Scientist: How does a small protein grip a site that mixes exposed strand backbone, greasy side chains and charged arginines? Any polar group it buries needs a partner to replace the water it loses. That is the problem posed by this ribonucleoside-diphosphate reductase sequence from Hyphomicrobiales, and our candidate is a 92-residue minibinder.

The target sequence is: MSRERLPNCRPCETIDVVHGGIVYTAGIGRYDDGRIAEVFLNAAKSGTAVQAIAHDSAVLISFALQYGAPVEAMRAALARDADGAATGPVGALLDLLAEGDR

The starting binder is: HRRRRIRPKNWAAKSPKVAAEQLQEFLEENGYSVDLSALEIEEDDDHREVLARLRKAVGGILRGIELEPVSASIDDGKPTYLLMIEYEEEEQ

Colleague: Every structure and binding effect here is computed rather than measured. In the starting model, binder N10, A12 and K14, along the first strand and the loop after it, form backbone hydrogen bonds with target C12, R10 and N8. Binder V18 and Q22, on the first helix, rest against target C9. The second and third strands cover target F40, and a binder loop carrying I74 and D75 reaches target R3, R5, S62 and F63.

Scientist: The starting design is the running best for the first round. If we make W11→F, E68→D and I85→L, do we lose affinity?

Colleague: Yes, predicted affinity falls. On the binder's first strand, F11 lies against target C9 and R10 as the tryptophan does. On the second, E68 only grazes target N42 and the shorter aspartate has no stable contact. Position 85, on the third, is off the interface either way. The smaller ring may cover less surface, but no single mutation can be blamed, and none is kept.

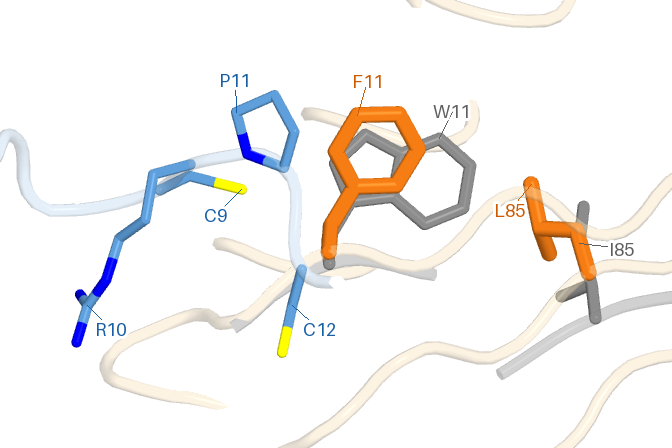
W11→F and I85→L with target C9, R10, P11 and C12, showing old side chains in gray, new ones in orange and target residues in blue. Each close-up shows one of several predicted models, with close polar atoms joined by dashes; some don't hold up in repeat predictions, and the text doesn't count them.

Scientist: Does the V70→A variant retain less affinity for the target than the running best?

Colleague: No, it is predicted to retain about the same. Both side chains touch target F40 from the binder's second strand, while binder L82 trades its contact with target C12 for one with F40. That may compensate for the smaller alanine. With nothing gained, valine stays.

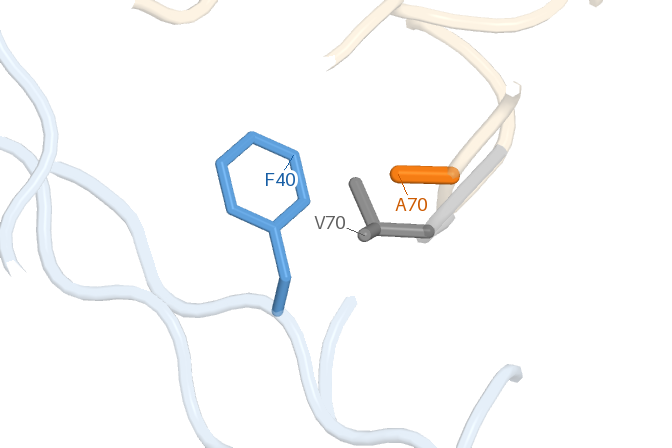
V70→A beside target F40.

Scientist: Is binding preserved, improved, or reduced following A13→W, V18→L and A72→D?

Colleague: Sharply reduced in the prediction, and the model cannot place the binder reliably. Beforehand, binder A13 brushes target N8 and C9, V18 meets target C9, and the backbone of A72 hydrogen-bonds to target H55. A large ring could crowd the paired strands, or the new charge could be awkward to bury, but those are guesses. All three are dropped.

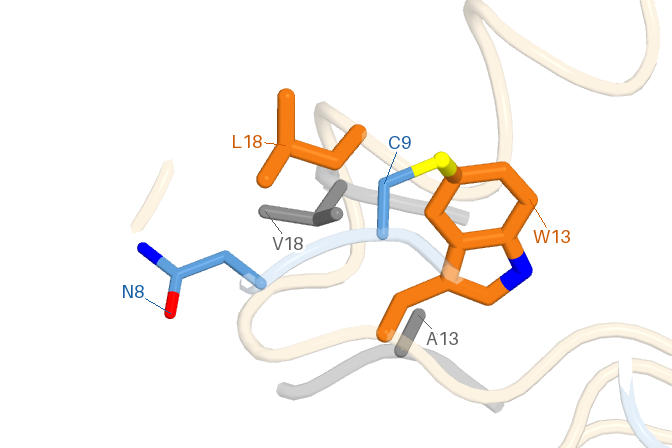
A13→W and V18→L near target N8 and C9.

Scientist: If we make D75→V, do we give up affinity?

Colleague: Yes, computed affinity drops. The aspartate in the binder's loop forms salt bridges with target R3 and R5, whereas valine hardly reaches them. The likely cost is leaving those positive charges without their negative partner, so D75 stays.

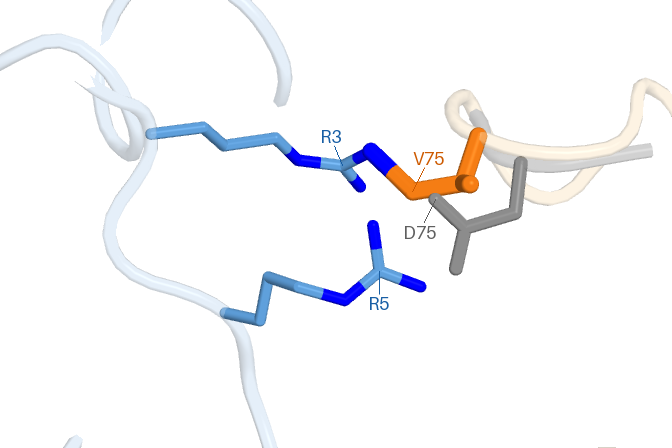
D75→V with target R3 and R5.

Scientist: With V18→K, Q22→F and D75→Y, does the binder hold less affinity than the running best?

Colleague: Yes, far less is predicted. No dependable arrangement of the complex emerges, so the new contacts are unknown. The mutations alter both binder helix residues touching target C9 and remove the charge facing target R3 and R5. The previous round makes that lost charge a suspect, though the others may contribute. None carries forward.

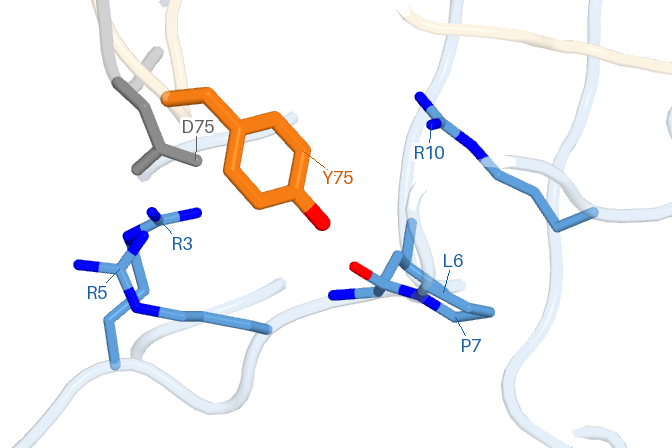
D75→Y, laid onto the earlier design's pose, with target R3, R5, L6, P7 and R10.

Scientist: Is binding preserved, improved, or reduced after T80→I?

Colleague: Greatly improved, by the prediction. Position 80, on the binder's third strand, lies against target F40 before and after. Isoleucine replaces threonine's hydroxyl with hydrocarbon, which probably suits the aromatic ring better and avoids burying a polar group. The backbone of binder V70 also gains a hydrogen bond to target N42. This becomes the running best.

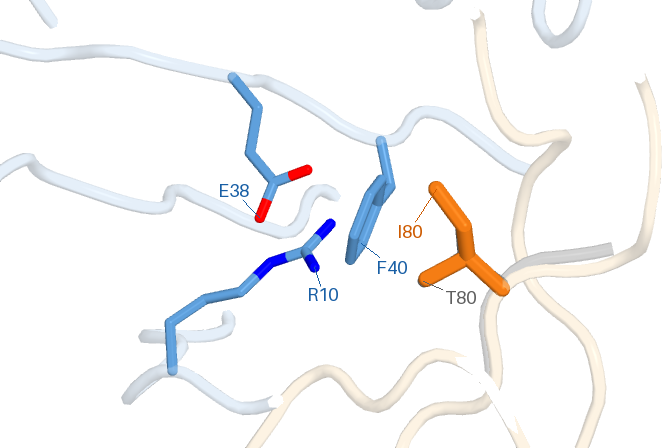
T80→I with target R10, E38 and F40.

Scientist: If we add V18→I, I65→L and S71→G, do we lose affinity?

Colleague: No, the model says we gain it. Binder I18 touches target N8 and C9, as valine does in the running best. On the binder's second strand, position 65 remains off the interface, and glycine at 71 largely gives up serine's contact with target F40. Binder A12 picks up target C12. The sheet may sit more snugly, but the credit can't be divided. All three enter the running best.

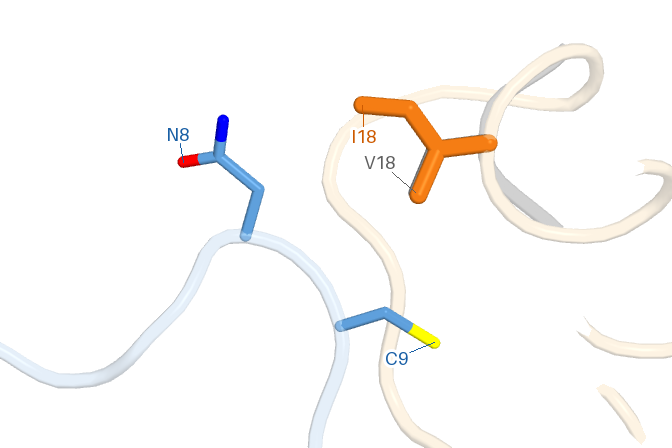
V18→I beside target N8 and C9.

Scientist: Does the Q22→K variant retain less affinity than the running best?

Colleague: No, expected affinity is about equal. Both side chains reach from the binder's helix to target C9. That contact probably uses the hydrocarbon stem they share, with the tip mattering little. Q22 stays.

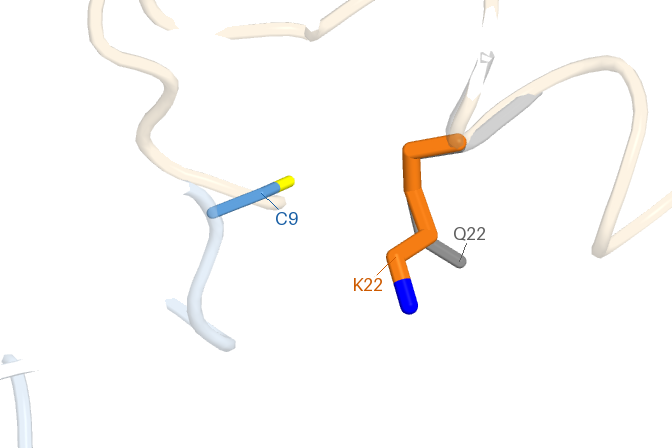
Q22→K beside target C9.

Scientist: Following I80→M, is binding preserved, improved, or reduced?

Colleague: Preserved, in the model. Methionine keeps the contact with target F40 and extends to target R10, while binder A12 loses its packing against that arginine. It looks like an even trade, and suggests an unbranched nonpolar side chain also serves here. The running best keeps I80.

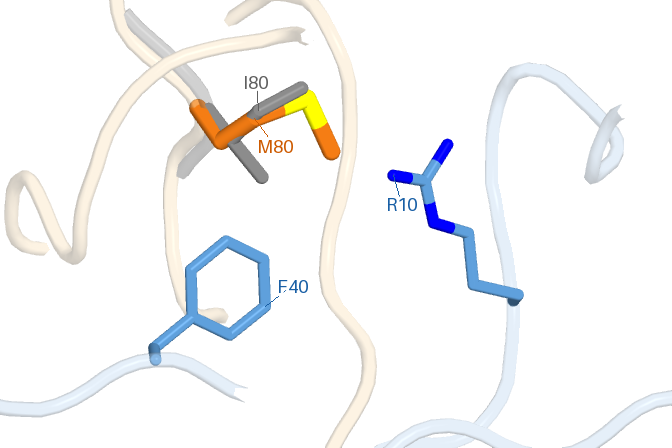
I80→M with target R10 and F40.

Scientist: If we make N10→D, V70→L and D75→L, does affinity suffer?

Colleague: Yes, predicted affinity falls steeply. Binder D10 keeps the backbone pairing with target C12 and adds a hydrogen bond to target T14. Binder L70 meets target F40 and N42 as valine does, and binder I74 gains target V59 and Q66. But L75 merely leans on target R3, and the salt bridges are gone. Their loss plausibly outweighs the additions, although this round doesn't isolate it. The set is discarded.

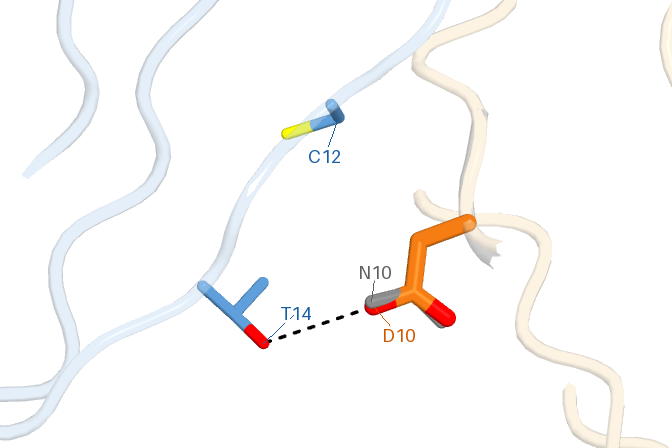
N10→D with target C12 and T14.

Scientist: Does D75→H leave the binder with less affinity than the running best?

Colleague: Yes, much less in the prediction. Histidine makes only glancing contact with target R3 and R5. It is polar but mostly uncharged at neutral pH, so polarity alone seems no substitute for aspartate's negative charge. D75 remains.

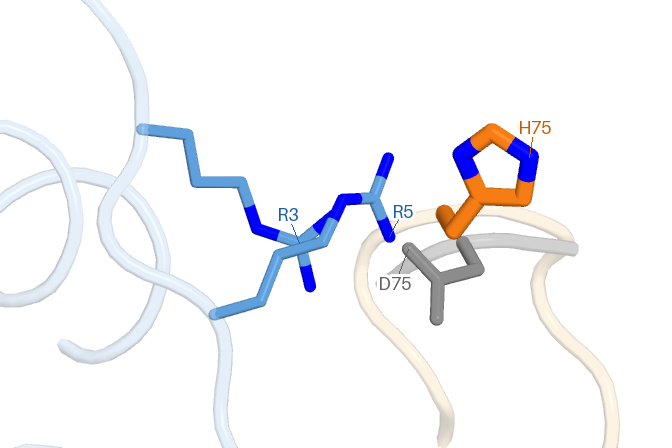
D75→H with target R3 and R5.

Scientist: Is binding preserved, improved, or reduced following A13→Y?

Colleague: Heavily reduced, as modelled. Tyrosine touches target C9 from the binder's first strand, as alanine does, but neighbouring binder K14 loses its packing against target N8. I infer that the ring is too bulky here, which would also fit the earlier variant carrying tryptophan. Alanine stays.

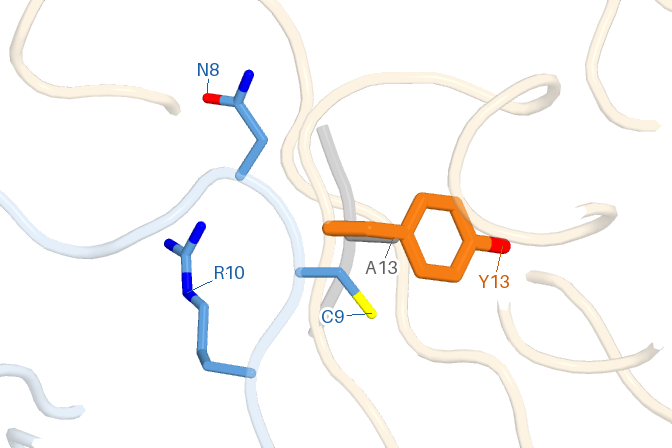
A13→Y with target N8, C9 and R10.

Scientist: If we make A72→S, do we lose affinity?

Colleague: No, computed affinity is kept. In the running best, this alanine on the binder's second strand only skims target H55, and serine forms a hydrogen bond with it. The bond may just repay the cost of taking those groups out of water. A72 is retained.

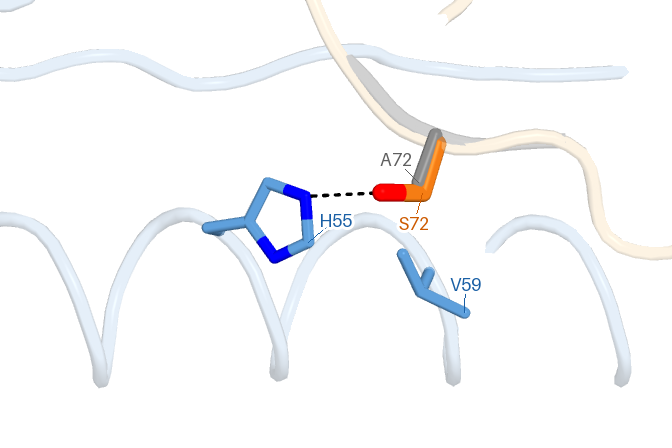
A72→S with target H55 and V59.

Scientist: Does the I74→V variant hold less affinity than the running best?

Colleague: No, the prediction is about level. From the binder's loop, valine reaches the same partners as isoleucine: target R3, and S62 and F63 on a target helix. Isoleucine's extra carbon apparently adds little. The running best is unchanged.

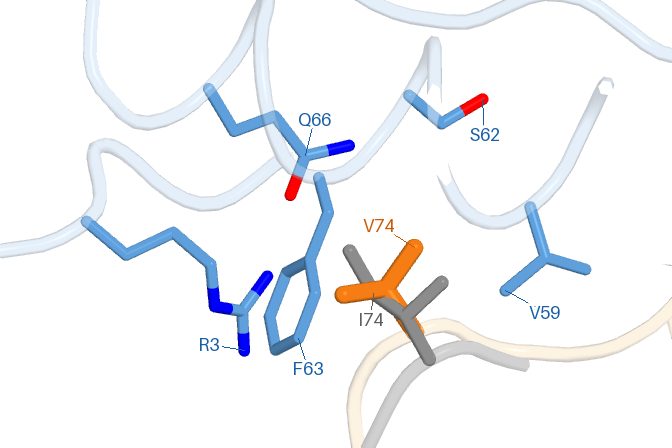
I74→V with target R3, V59, S62, F63 and Q66.

Scientist: With I80→F, is binding preserved, improved, or reduced?

Colleague: The prediction has it reduced. The ring touches target R10 as well as F40, binder N10 gains a hydrogen bond to the backbone of target C12, and binder W11 meets target P11. However, binder A12 loses target C12, and the bond from binder V70 to target N42 disappears. A rigid ring may displace its neighbours in a way flexible methionine does not. I80 stays.

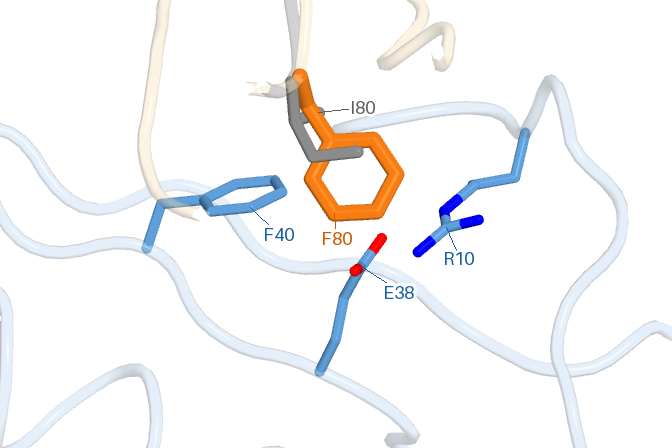
I80→F with target R10, E38 and F40.

Scientist: If we make A12→S, does it cost affinity?

Colleague: Yes, modelled affinity declines. Binder A12 pairs its backbone with target R10 and nestles among target R10, C12 and F40. Serine keeps the pairing and the F40 contact and adds a hydrogen bond to R10, but loses the packing against R10 and C12. This enclosed spot seems to prefer a plain methyl group, so alanine is kept.

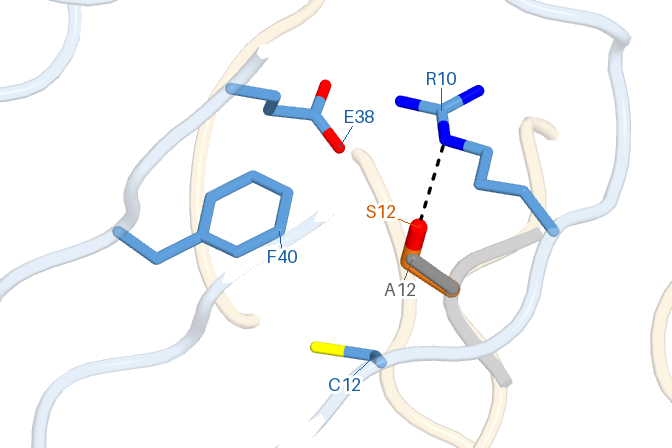
A12→S with target R10, C12, E38 and F40.

Scientist: Does the I74→L variant retain less affinity than the running best?

Colleague: No, it is predicted to hold more. Binder L74 touches the same target residues, R3, S62 and F63, so the contacts don't explain the gain. Leucine branches farther from the backbone than isoleucine or valine, which might fit this patch better. It joins the running best.

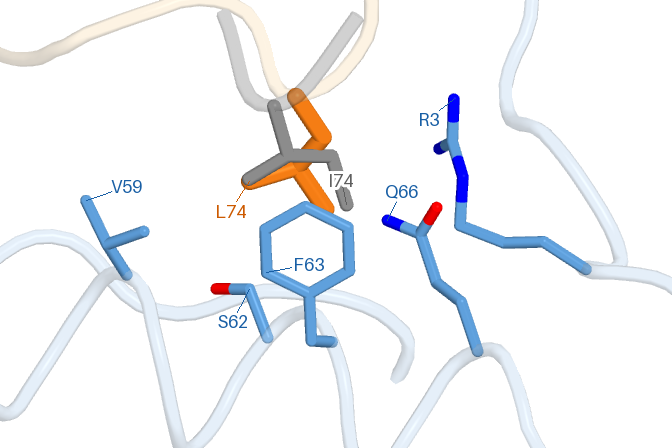
I74→L with target R3, V59, S62, F63 and Q66.

Scientist: Is binding preserved, improved, or reduced once we make I18→L?

Colleague: Preserved, according to the model. On the binder's helix, leucine keeps target N8 but lets go of target C9, while binder W11 gains target P11. This tolerance suggests L18 was not the main trouble when it came with W13 and D72, though the background differs. I18 stays.

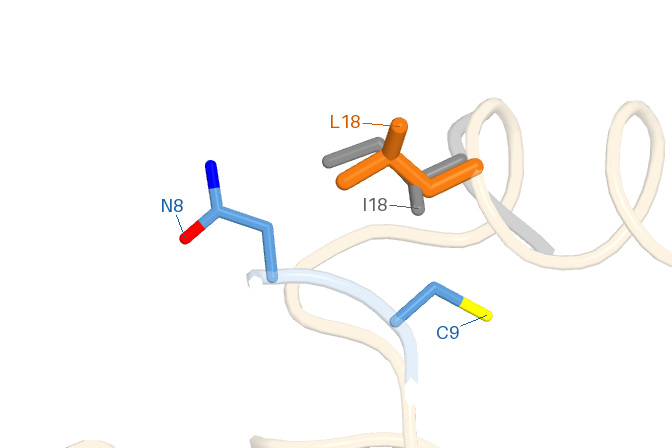
I18→L beside target N8 and C9.

Scientist: If we make L82→I, do we lose affinity?

Colleague: No, predicted affinity holds. Leucine on the binder's third strand rests against target C12 and T14, which isoleucine scarcely reaches. Meanwhile binder N10 gains a hydrogen bond to the backbone of target C12, perhaps offsetting the looser packing. L82 is kept.

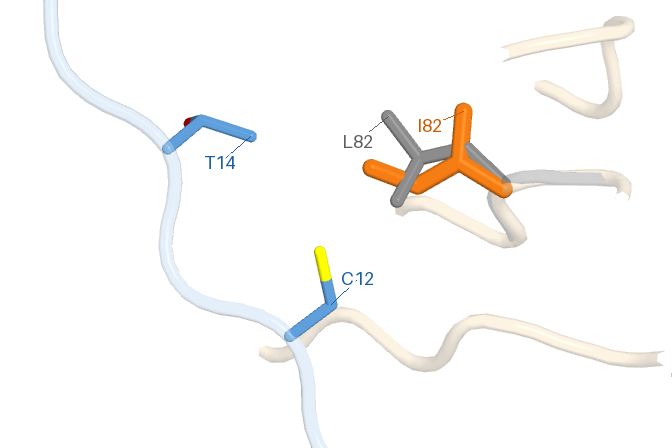
L82→I with target C12 and T14.

Scientist: Which design comes out best overall?

Colleague: The one carrying V18→I, I65→L, S71→G, I74→L and T80→I. It is predicted to bind far better than the starting design, and its interface is modelled with confidence.

Its sequence is: HRRRRIRPKNWAAKSPKIAAEQLQEFLEENGYSVDLSALEIEEDDDHREVLARLRKAVGGILRGLELEPVGASLDDGKPIYLLMIEYEEEEQ

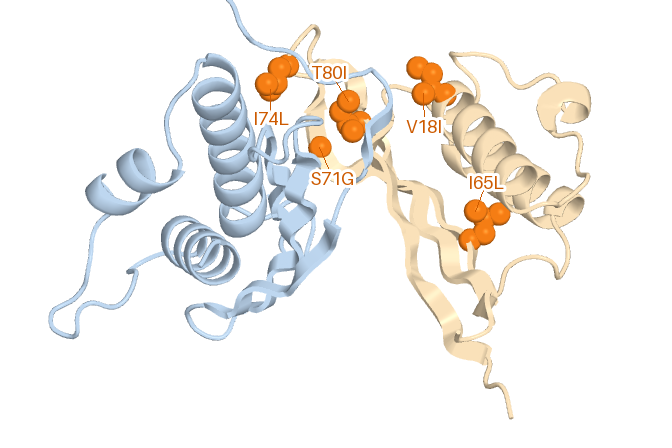
The whole final complex, with the target in pale blue, the binder in pale orange and the side chains that differ from the start as orange spheres.

Scientist: So what does this target want from a binder?

Colleague: The predictions favor backbone pairing from binder positions 10, 12 and 14 to target C12, R10 and N8, with small alanines at 12 and 13 and tryptophan retained at 11. Over target F40, they favor a nonpolar, nonaromatic side chain at binder 80, either isoleucine or methionine. In the binder's loop, they favor leucine at 74 against target R3, S62 and F63, and aspartate at 75 to pair with target R3 and R5. Binder positions 18, 22, 70, 72 and 82 tolerate the modest single substitutions tried.

They argue against removing the negative charge at binder 75, placing a bulky ring at 13 or 80, and putting a hydroxyl at 12 or 80. An added hydrogen bond is not enough by itself: the computed preference is for side chains that fit the space and chemistry in front of them while leaving the strand pairing and salt bridges intact.